Q: One phenylalanine on the target gathers four binder side chains around it in the starting design. Which residue is it, and what surrounds it? The target is a DUF4238 domain-containing protein from Flavobacterium, possibly one domain of it, and the binder is a 68-residue minibinder.
Target sequence: MCTKRKHHYVWREYLRSWSCKEKIYSYIKSENKIVEPNLMGVAQQRFFYSLEEFSIEEELILNELVRQYSNSEASLKINLELLNIYTSYSRLKRLDKENTFETNSEKEIEKLAKILELVRTNLFEEFHSIIENYGKKVVKIKNFEDIQMFENDDDLFFTMIFLCSQFLRTKKMKTSLELVFNKSEFIIPKYTNILSLVFANSLAISLSQNENIKYIFYENETEIKFLTSDQPLMNLLINDKDENGKVKNFELYYPINPKVAIVIHFANQNLKYERIKIDTQKVTILNDFLFEYAEEFVFADNEEQLIKYKNRR
Starting binder: MEEEEEEEEELDDLLKEVEKFIELLRKNNLFPFFGFGKGGWRQLLKFMTKVFKKLEKYLERKRKKKKK

This is the structural model for those sequences.
Amino acid sequence: MCTKRKHHYVWREYLRSWSCKEKIYSYIKSENKIVEPNLMGVAQQRFFYSLEEFSIEEELILNELVRQYSNSEASLKINLELLNIYTSYSRLKRLDKENTFETNSEKEIEKLAKILELVRTNLFEEFHSIIENYGKKVVKIKNFEDIQMFENDDDLFFTMIFLCSQFLRTKKMKTSLELVFNKSEFIIPKYTNILSLVFANSLAISLSQNENIKYIFYENETEIKFLTSDQPLMNLLINDKDENGKVKNFELYYPINPKVAIVIHFANQNLKYERIKIDTQKVTILNDFLFEYAEEFVFADNEEQLIKYKNRR
Amino acid sequence: MEEEEEEEEELDDLLKEVEKFIELLRKNNLFPFFGFGKGGWRQLLKFMTKVFKKLEKYLERKRKKKKK
């Protein structure tokens, strides 16, 4: 049994809030189809976090993107350390290929191969599992009082790392990466794995250093429940761009369960936390946004809400 | 032979270091080693880089010996 199962615990428990009797209503965008699969099947979709080889040209492009996404000296330092981890494997593999030797003992060859495989897979998988484990506190939020966890600097920072690591999985960012690397979508996960963490580090550092970060806690007592998707974290201001095409600001929306969602935003106001009983119109607006940004799957706790989107095709 | 034994010991030490670090991460026992928050996060990243640099140095030494 692989220890990687524990990292899917957070994703499974997140989706469980939208399930009934271990089944979950799922809309499949590519097929325009509503299904009700077992939660375990849906939740066991796996990312294997392993290091992949980058060419020298790819490393140069990554360096430029790392600098572009690093918005302070503090974030740049951390992101360059992260880049080093990802590119070090490529250098090791190039050196290893140069060390094909008749003179190496069988023991040396075996030990080196074991070390390189551990580095490529197990070490890196456990590194990423730390990030995903911070999501455990987020999926347990049910009441306004629960978001007081953000008063703890460590909980806040690592929660932001967890949430923000999901950000680069949007279709828009994938399209941008296809243009930069001139590569097909089959190769995009190779780049999104590092860049999602680069963005998460930069944003988490910025959020932890900004006194104007405020939190909205939406309580949804309406008949229209929050949806979720395979891309649950959204910047609601993604289309508000400056003259250079850059996103001007962030309003990060995250549905926690069908009745509760949070927004993380910048506001010049006294209260760090705002509690709002959200109305049906606003819930519908948020669900429409989420539907548009979902990559493939949209989830709901009831079939009727998904039928509306199927019929719009 | 003495040189070969020294290199095998270095690989054994590197393997043990990697395995120990993987187990540390798996157990989530980072606090005594790296501290908390942003600072601990950066130290974790630096430690991972150090592991890779040791492996690179080993392979680079092997490459240079081959050329002689």

A: It is F127 of the target. The binder's W41, L44, L45 and M48 all rest against it, and W41 also hydrogen-bonds to the target's N201. These four residues belong to the binder's second helix, which runs on past target residues I85, L92 and L95. The first helix lies over a stretch that mixes charge (E108, K111, K114) with grease (I115, L118, L123). Everything here, structures and effects alike, is a model's likely but unverified prediction; none of it is measured.

Q: The starting design is the first template. On helix 1, L11 touches E108 and K111 of the target, and L15 touches K114 and I115. What happens in the mutant with L11→I and L15→E?

A: The pair is predicted to strengthen binding, and both changes carry forward into the template. I11 keeps its old contacts and adds L112 and I115. E15 still touches I115 and now forms salt bridges with K111 and K114. A likely reason is that an acid suits this lysine-rich patch better than leucine does, though the two changes are not tested apart.

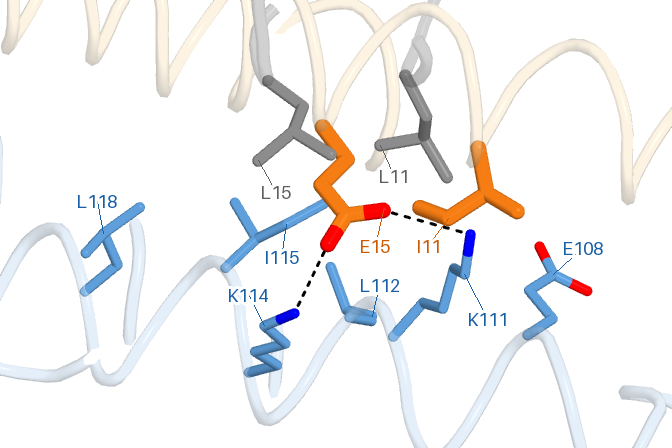
Close-up of L11→I and L15→E, with the old side chains gray, the new ones orange and target residues E108, K111, L112, K114, I115 and L118 blue. In every panel, a dashed line is a polar contact in that particular model; the text follows the consensus of the predictions, so the two can differ.

Q: R42 is on helix 2, salt-bridged to the target's E81 but also close to the like-charged K77. What does R42→L do?

A: By the calculation it is neutral, so the template keeps R42. L42 loses the salt bridge yet still lies against K77, I78 and E81. Perhaps removing the repulsion from K77 offsets the lost attraction to E81.

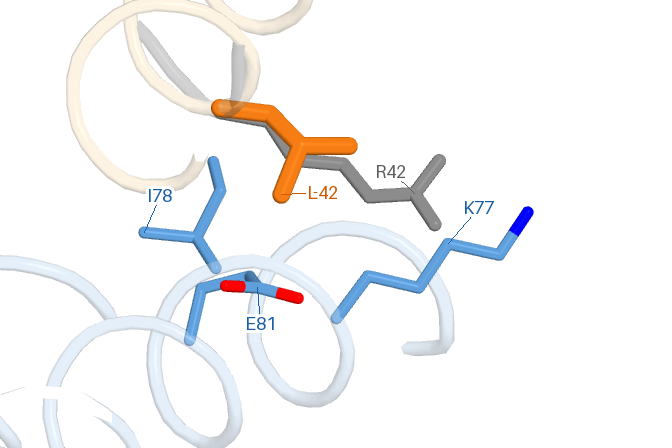
Close-up of R42→L with target residues K77, I78 and E81.

Q: L14, on helix 1, rests on the target's I115. How does L14→F fare?

A: It is strongly disfavored by the calculation, and the template stays as it is. The model no longer places this mutant reliably on the target, so there are no new contacts to read. Phenylalanine is as greasy as leucine but larger, so size is the likelier problem.

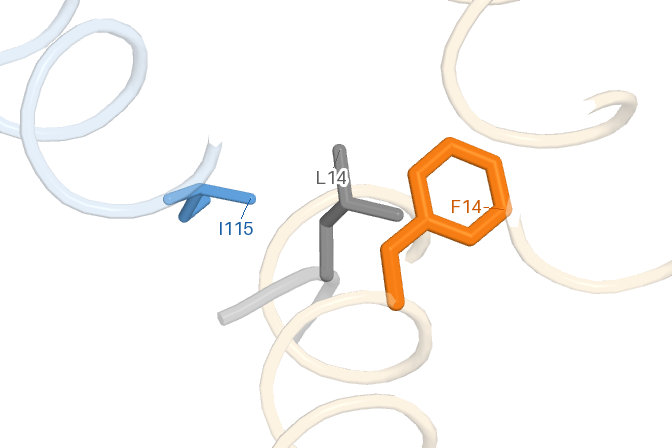
Close-up of L14→F, the variant laid onto the earlier design's pose, with target residue I115.

Q: Next, three changes together: I22→L on helix 1, F36→G in the loop between the helices, and T49→R on helix 2. In the template, I22 touches L118 and N122 of the target, F36 touches D154, and T49 touches N84 and I85. What is the result?

A: The modelled interface improves, and all three changes join the template. L22 swaps N122 for L123, a greasier neighbor. G36 gives up nearly all its contact with D154, while R49 keeps N84 and I85 and adds S88. The longer arginine plausibly reaches further, but nothing shows which of the three changes matters.

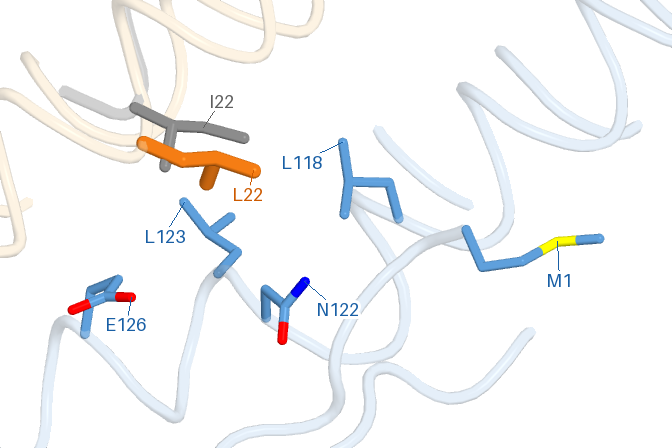
Close-up of I22→L with target residues M1, L118, N122, L123 and E126.

Q: Now E15, which holds salt bridges to K111 and K114, becomes tyrosine, and L55 on helix 2, which rests on the target's L92, becomes isoleucine. Where does E15→Y with L55→I end up?

A: About level with the template, which is kept. Y15 still covers K111 and I115 but has no charge to offer the lysines. I55 holds L92 and gains I115 and L116. The new greasy contacts may make up for the lost salt bridges, though the changes are not separated.

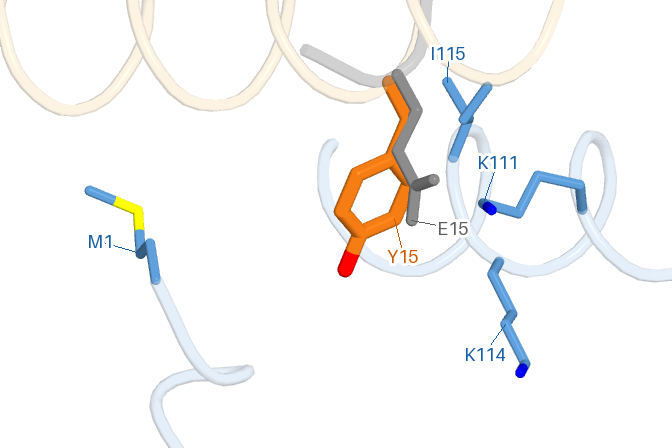
Close-up of E15→Y with target residues M1, K111, K114 and I115.

Q: What about N28→M with R49→L? N28 is in the loop, against the target's I130; R49 is on helix 2, touching N84, I85 and S88.

A: No clear predicted effect either way, so neither change is kept. M28 makes no lasting contact with the target, and L49 keeps N84 and I85 but drops S88. Since R49 has no salt bridge in the template, leucine gives up no charge pairing there, which may be why little changes.

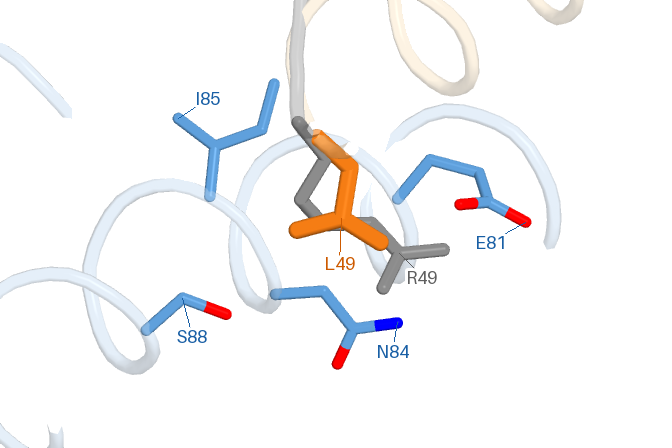
Close-up of R49→L with target residues E81, N84, I85 and S88.

Q: F21 on helix 1 only grazes the target's L123, while R42 keeps its salt bridge to E81. What do F21→I and R42→P do together?

A: The predicted effect is negative, and the template stands. I21 loses what little contact F21 had. P42 loses touch with both K77 and E81, and the salt bridge goes too. Proline fits poorly inside a helix, so it is the natural suspect, but the pair is never split.

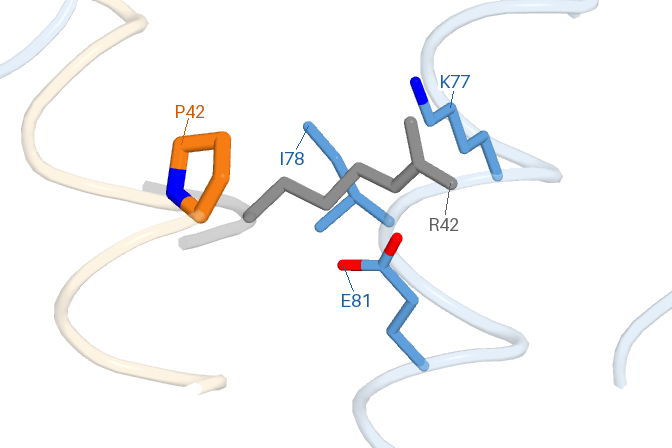
Close-up of R42→P with target residues K77, I78 and E81.

Q: Another three: L14→Y and E19→Q on helix 1, and E56→A on helix 2. In the template, L14 touches I115, E19 brushes L118, and E56 pairs with the target's R91 and touches L95. How does this mutant do?

A: The modelled interface deteriorates badly, to the point that the binder has no dependable placement; nothing is carried forward. Y14 is another large ring where L14→F also fails, so size may again be at fault. Losing the acid that pairs with R91 could also contribute, and the result can't be divided among the three.

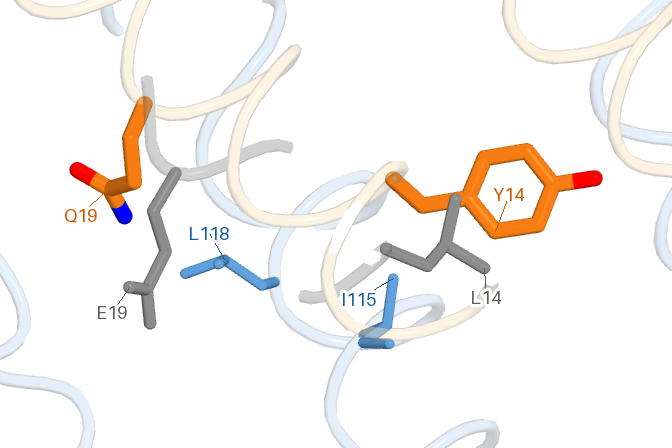
Close-up of L14→Y and E19→Q, the variant laid onto the earlier design's pose, with target residues I115 and L118.

Q: Around F127, consider G37→R in the loop, with W41→Y and R42→Q on helix 2. G37's backbone hydrogen-bonds to the target's D154. What changes?

A: Overall predicted binding hardly moves, and the template is unchanged. R37 loses that backbone hydrogen bond and only skims D154 and F158. Y41 gives up F158 but keeps F127, I131, F157 and the hydrogen bond to N201. Q42 trades the salt bridge for contacts with K77, I78 and E81. Tyrosine, like tryptophan, is aromatic and can hydrogen-bond, which probably explains how it holds this spot.

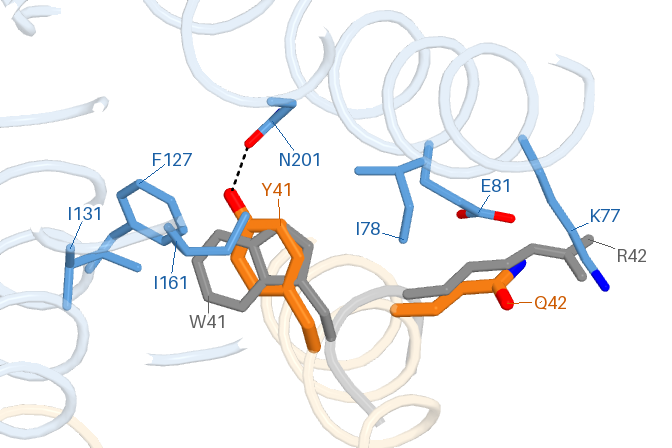
Close-up of W41→Y and R42→Q with target residues K77, I78, E81, F127, I131, I161 and N201.

Q: Then R26→K on helix 1, with K38→Y and F52→L on helix 2. R26 lies on the target's E126; K38 touches A74, I78, F157 and I205; F52 spans seven residues from L51 to L123. The outcome?

A: Neutral by the calculation, so none is adopted. K26 stays on E126, and its backbone hydrogen-bonds to the target's K6. Y38 keeps all four contacts, and its side chain adds a hydrogen bond to the backbone of A74. L52, being smaller, loses L51, Y89 and L92. Gains and losses may cancel.

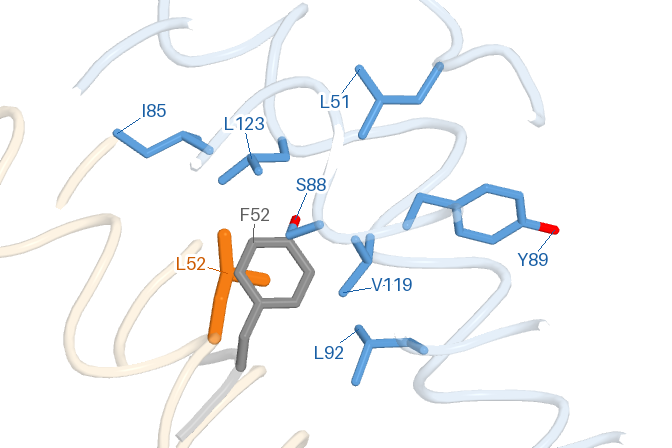
Close-up of F52→L with target residues L51, I85, S88, Y89, L92, V119 and L123.

Q: K46, on helix 2, lies against the target's E81. What does K46→R bring?

A: Little or nothing in predicted binding, and K46 stays. R46 keeps the contact and gains a salt bridge to E81. Both side chains are positive, so the swap probably offers this acid little that is new.

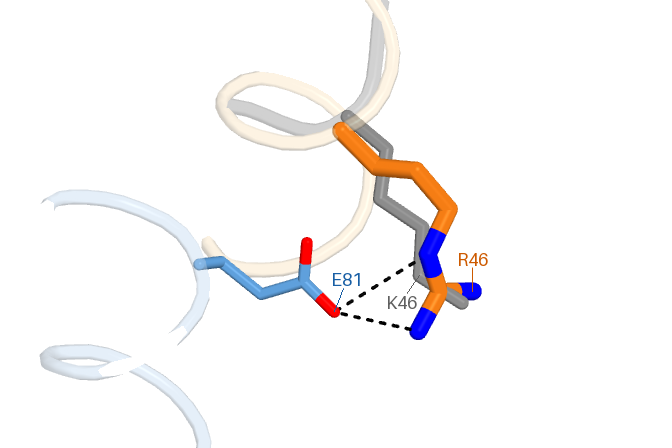
Close-up of K46→R with target residue E81.

Q: L22→I on helix 1 comes with E56→W on helix 2. L22 touches L118 and L123; E56 pairs with R91 and touches L95. How does this mutant fare?

A: It is predicted to weaken binding severely, again without a trustworthy pose, and the template is kept. Isoleucine is what the starting design has at position 22, so W56 looks the likelier culprit: it is bulky and cannot pair with R91. That is inference, as neither change is tested alone.

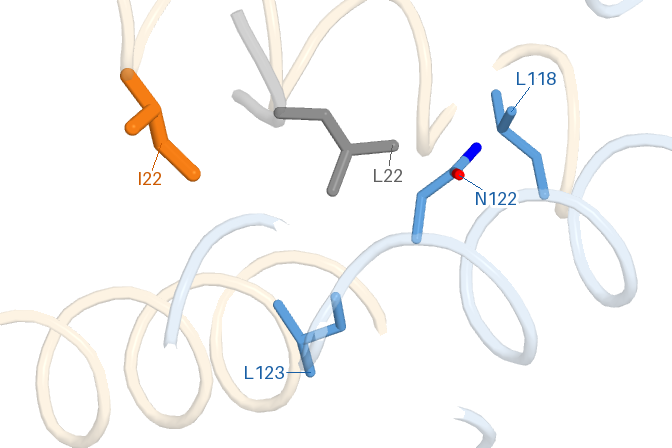
Close-up of L22→I, the variant laid onto the earlier design's pose, with target residues L118, N122 and L123.

Q: Near the end of helix 2, R63 forms a salt bridge with the target's E98. What does R63→I do?

A: This single change is favored by the calculation and enters the template. I63 gives up the salt bridge but settles against L95, E98, N99 and F101. Nearby, K66 gains a hydrogen bond to T103 and K67 comes to touch F101. Greasy contact with L95 and F101 seems to be worth more here than the charge pair.

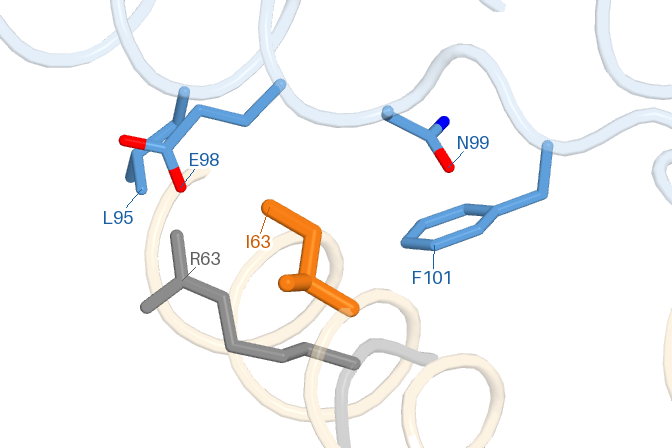
Close-up of R63→I with target residues L95, E98, N99 and F101.

Q: E7, on helix 1, has no lasting contact with the target. What do E7→D and K38→Y do together?

A: They make no real difference to predicted binding, and the template stays put. D7 sits near E108, a like charge. Y38 again keeps K38's contacts and hydrogen-bonds to the backbone of A74. The extra bond brings no visible gain, and the contacts don't say why.

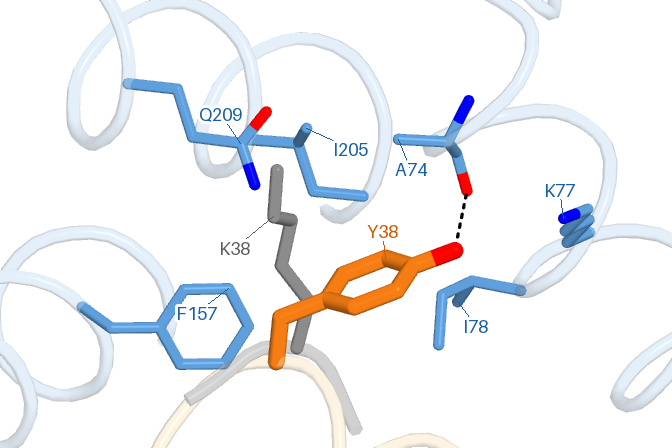
Close-up of K38→Y with target residues A74, K77, I78, F157, I205 and Q209.

Q: And E7→D, K38→Y and W41→Y, all three at once?

A: The prediction again stays level with the template, and none is carried forward. D7 and Y38 behave as before. Y41 loses F158 but still covers F127 and hydrogen-bonds to N201, so aromatic character may matter more here than tryptophan's full size.

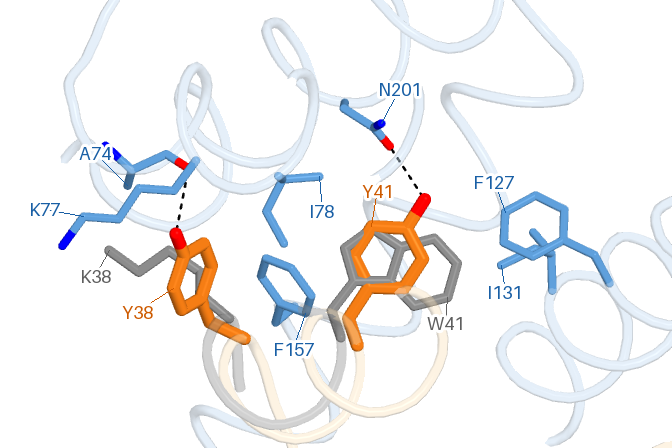
Close-up of W41→Y and K38→Y with target residues A74, K77, I78, F127, I131, F157 and N201.

Q: Which design is best overall?

A: The template that includes R63→I. It differs from the starting design by L11→I, L15→E, I22→L, F36→G, T49→R and R63→I, and its predicted binding is far stronger.
Final binder: MEEEEEEEEEIDDLEKEVEKFLELLRKNNLFPFFGGGKGGWRQLLKFMRKVFKKLEKYLERKIKKKKK

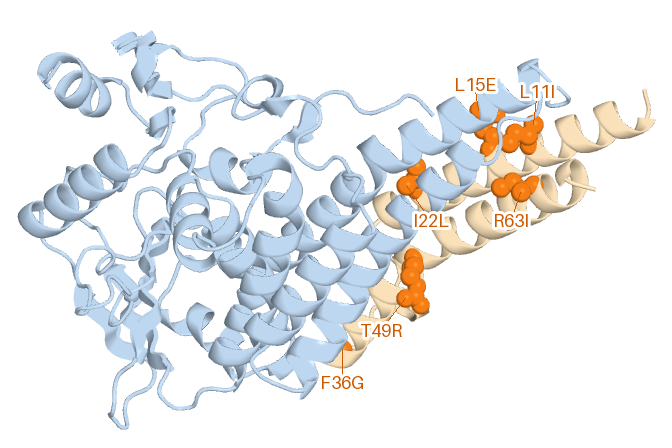
The whole final complex, target pale blue and binder pale orange, with the side chains that differ from the start as orange spheres.

Q: What, then, does this target want from a binder?

A: The predictions favor a greasy spine along helix 2. Position 41 needs an aromatic that can also hydrogen-bond to N201, and tryptophan or tyrosine serves. L45 and M48 cover F127 and I85, and position 52 takes phenylalanine or, in a mixed mutant, leucine. At position 63, isoleucine against L95 and F101 is the clearest single gain.

On helix 1, position 14 should stay leucine: phenylalanine fails alone, and tyrosine fails in company. Acids at 12 and 15 suit K107 and K111, though tyrosine at 15 holds level alongside another change. Basic residues suit the target's acids, with R26 on E126 and K62 on E108.

Position 42 is tolerant: arginine, leucine and glutamine all hold up, but proline is best avoided. Keeping E56 opposite R91 is prudent, since both mutants that replace it collapse, though each carries other changes. A salt bridge isn't always worth protecting, as position 63 shows; what matters is what else the side chain could touch.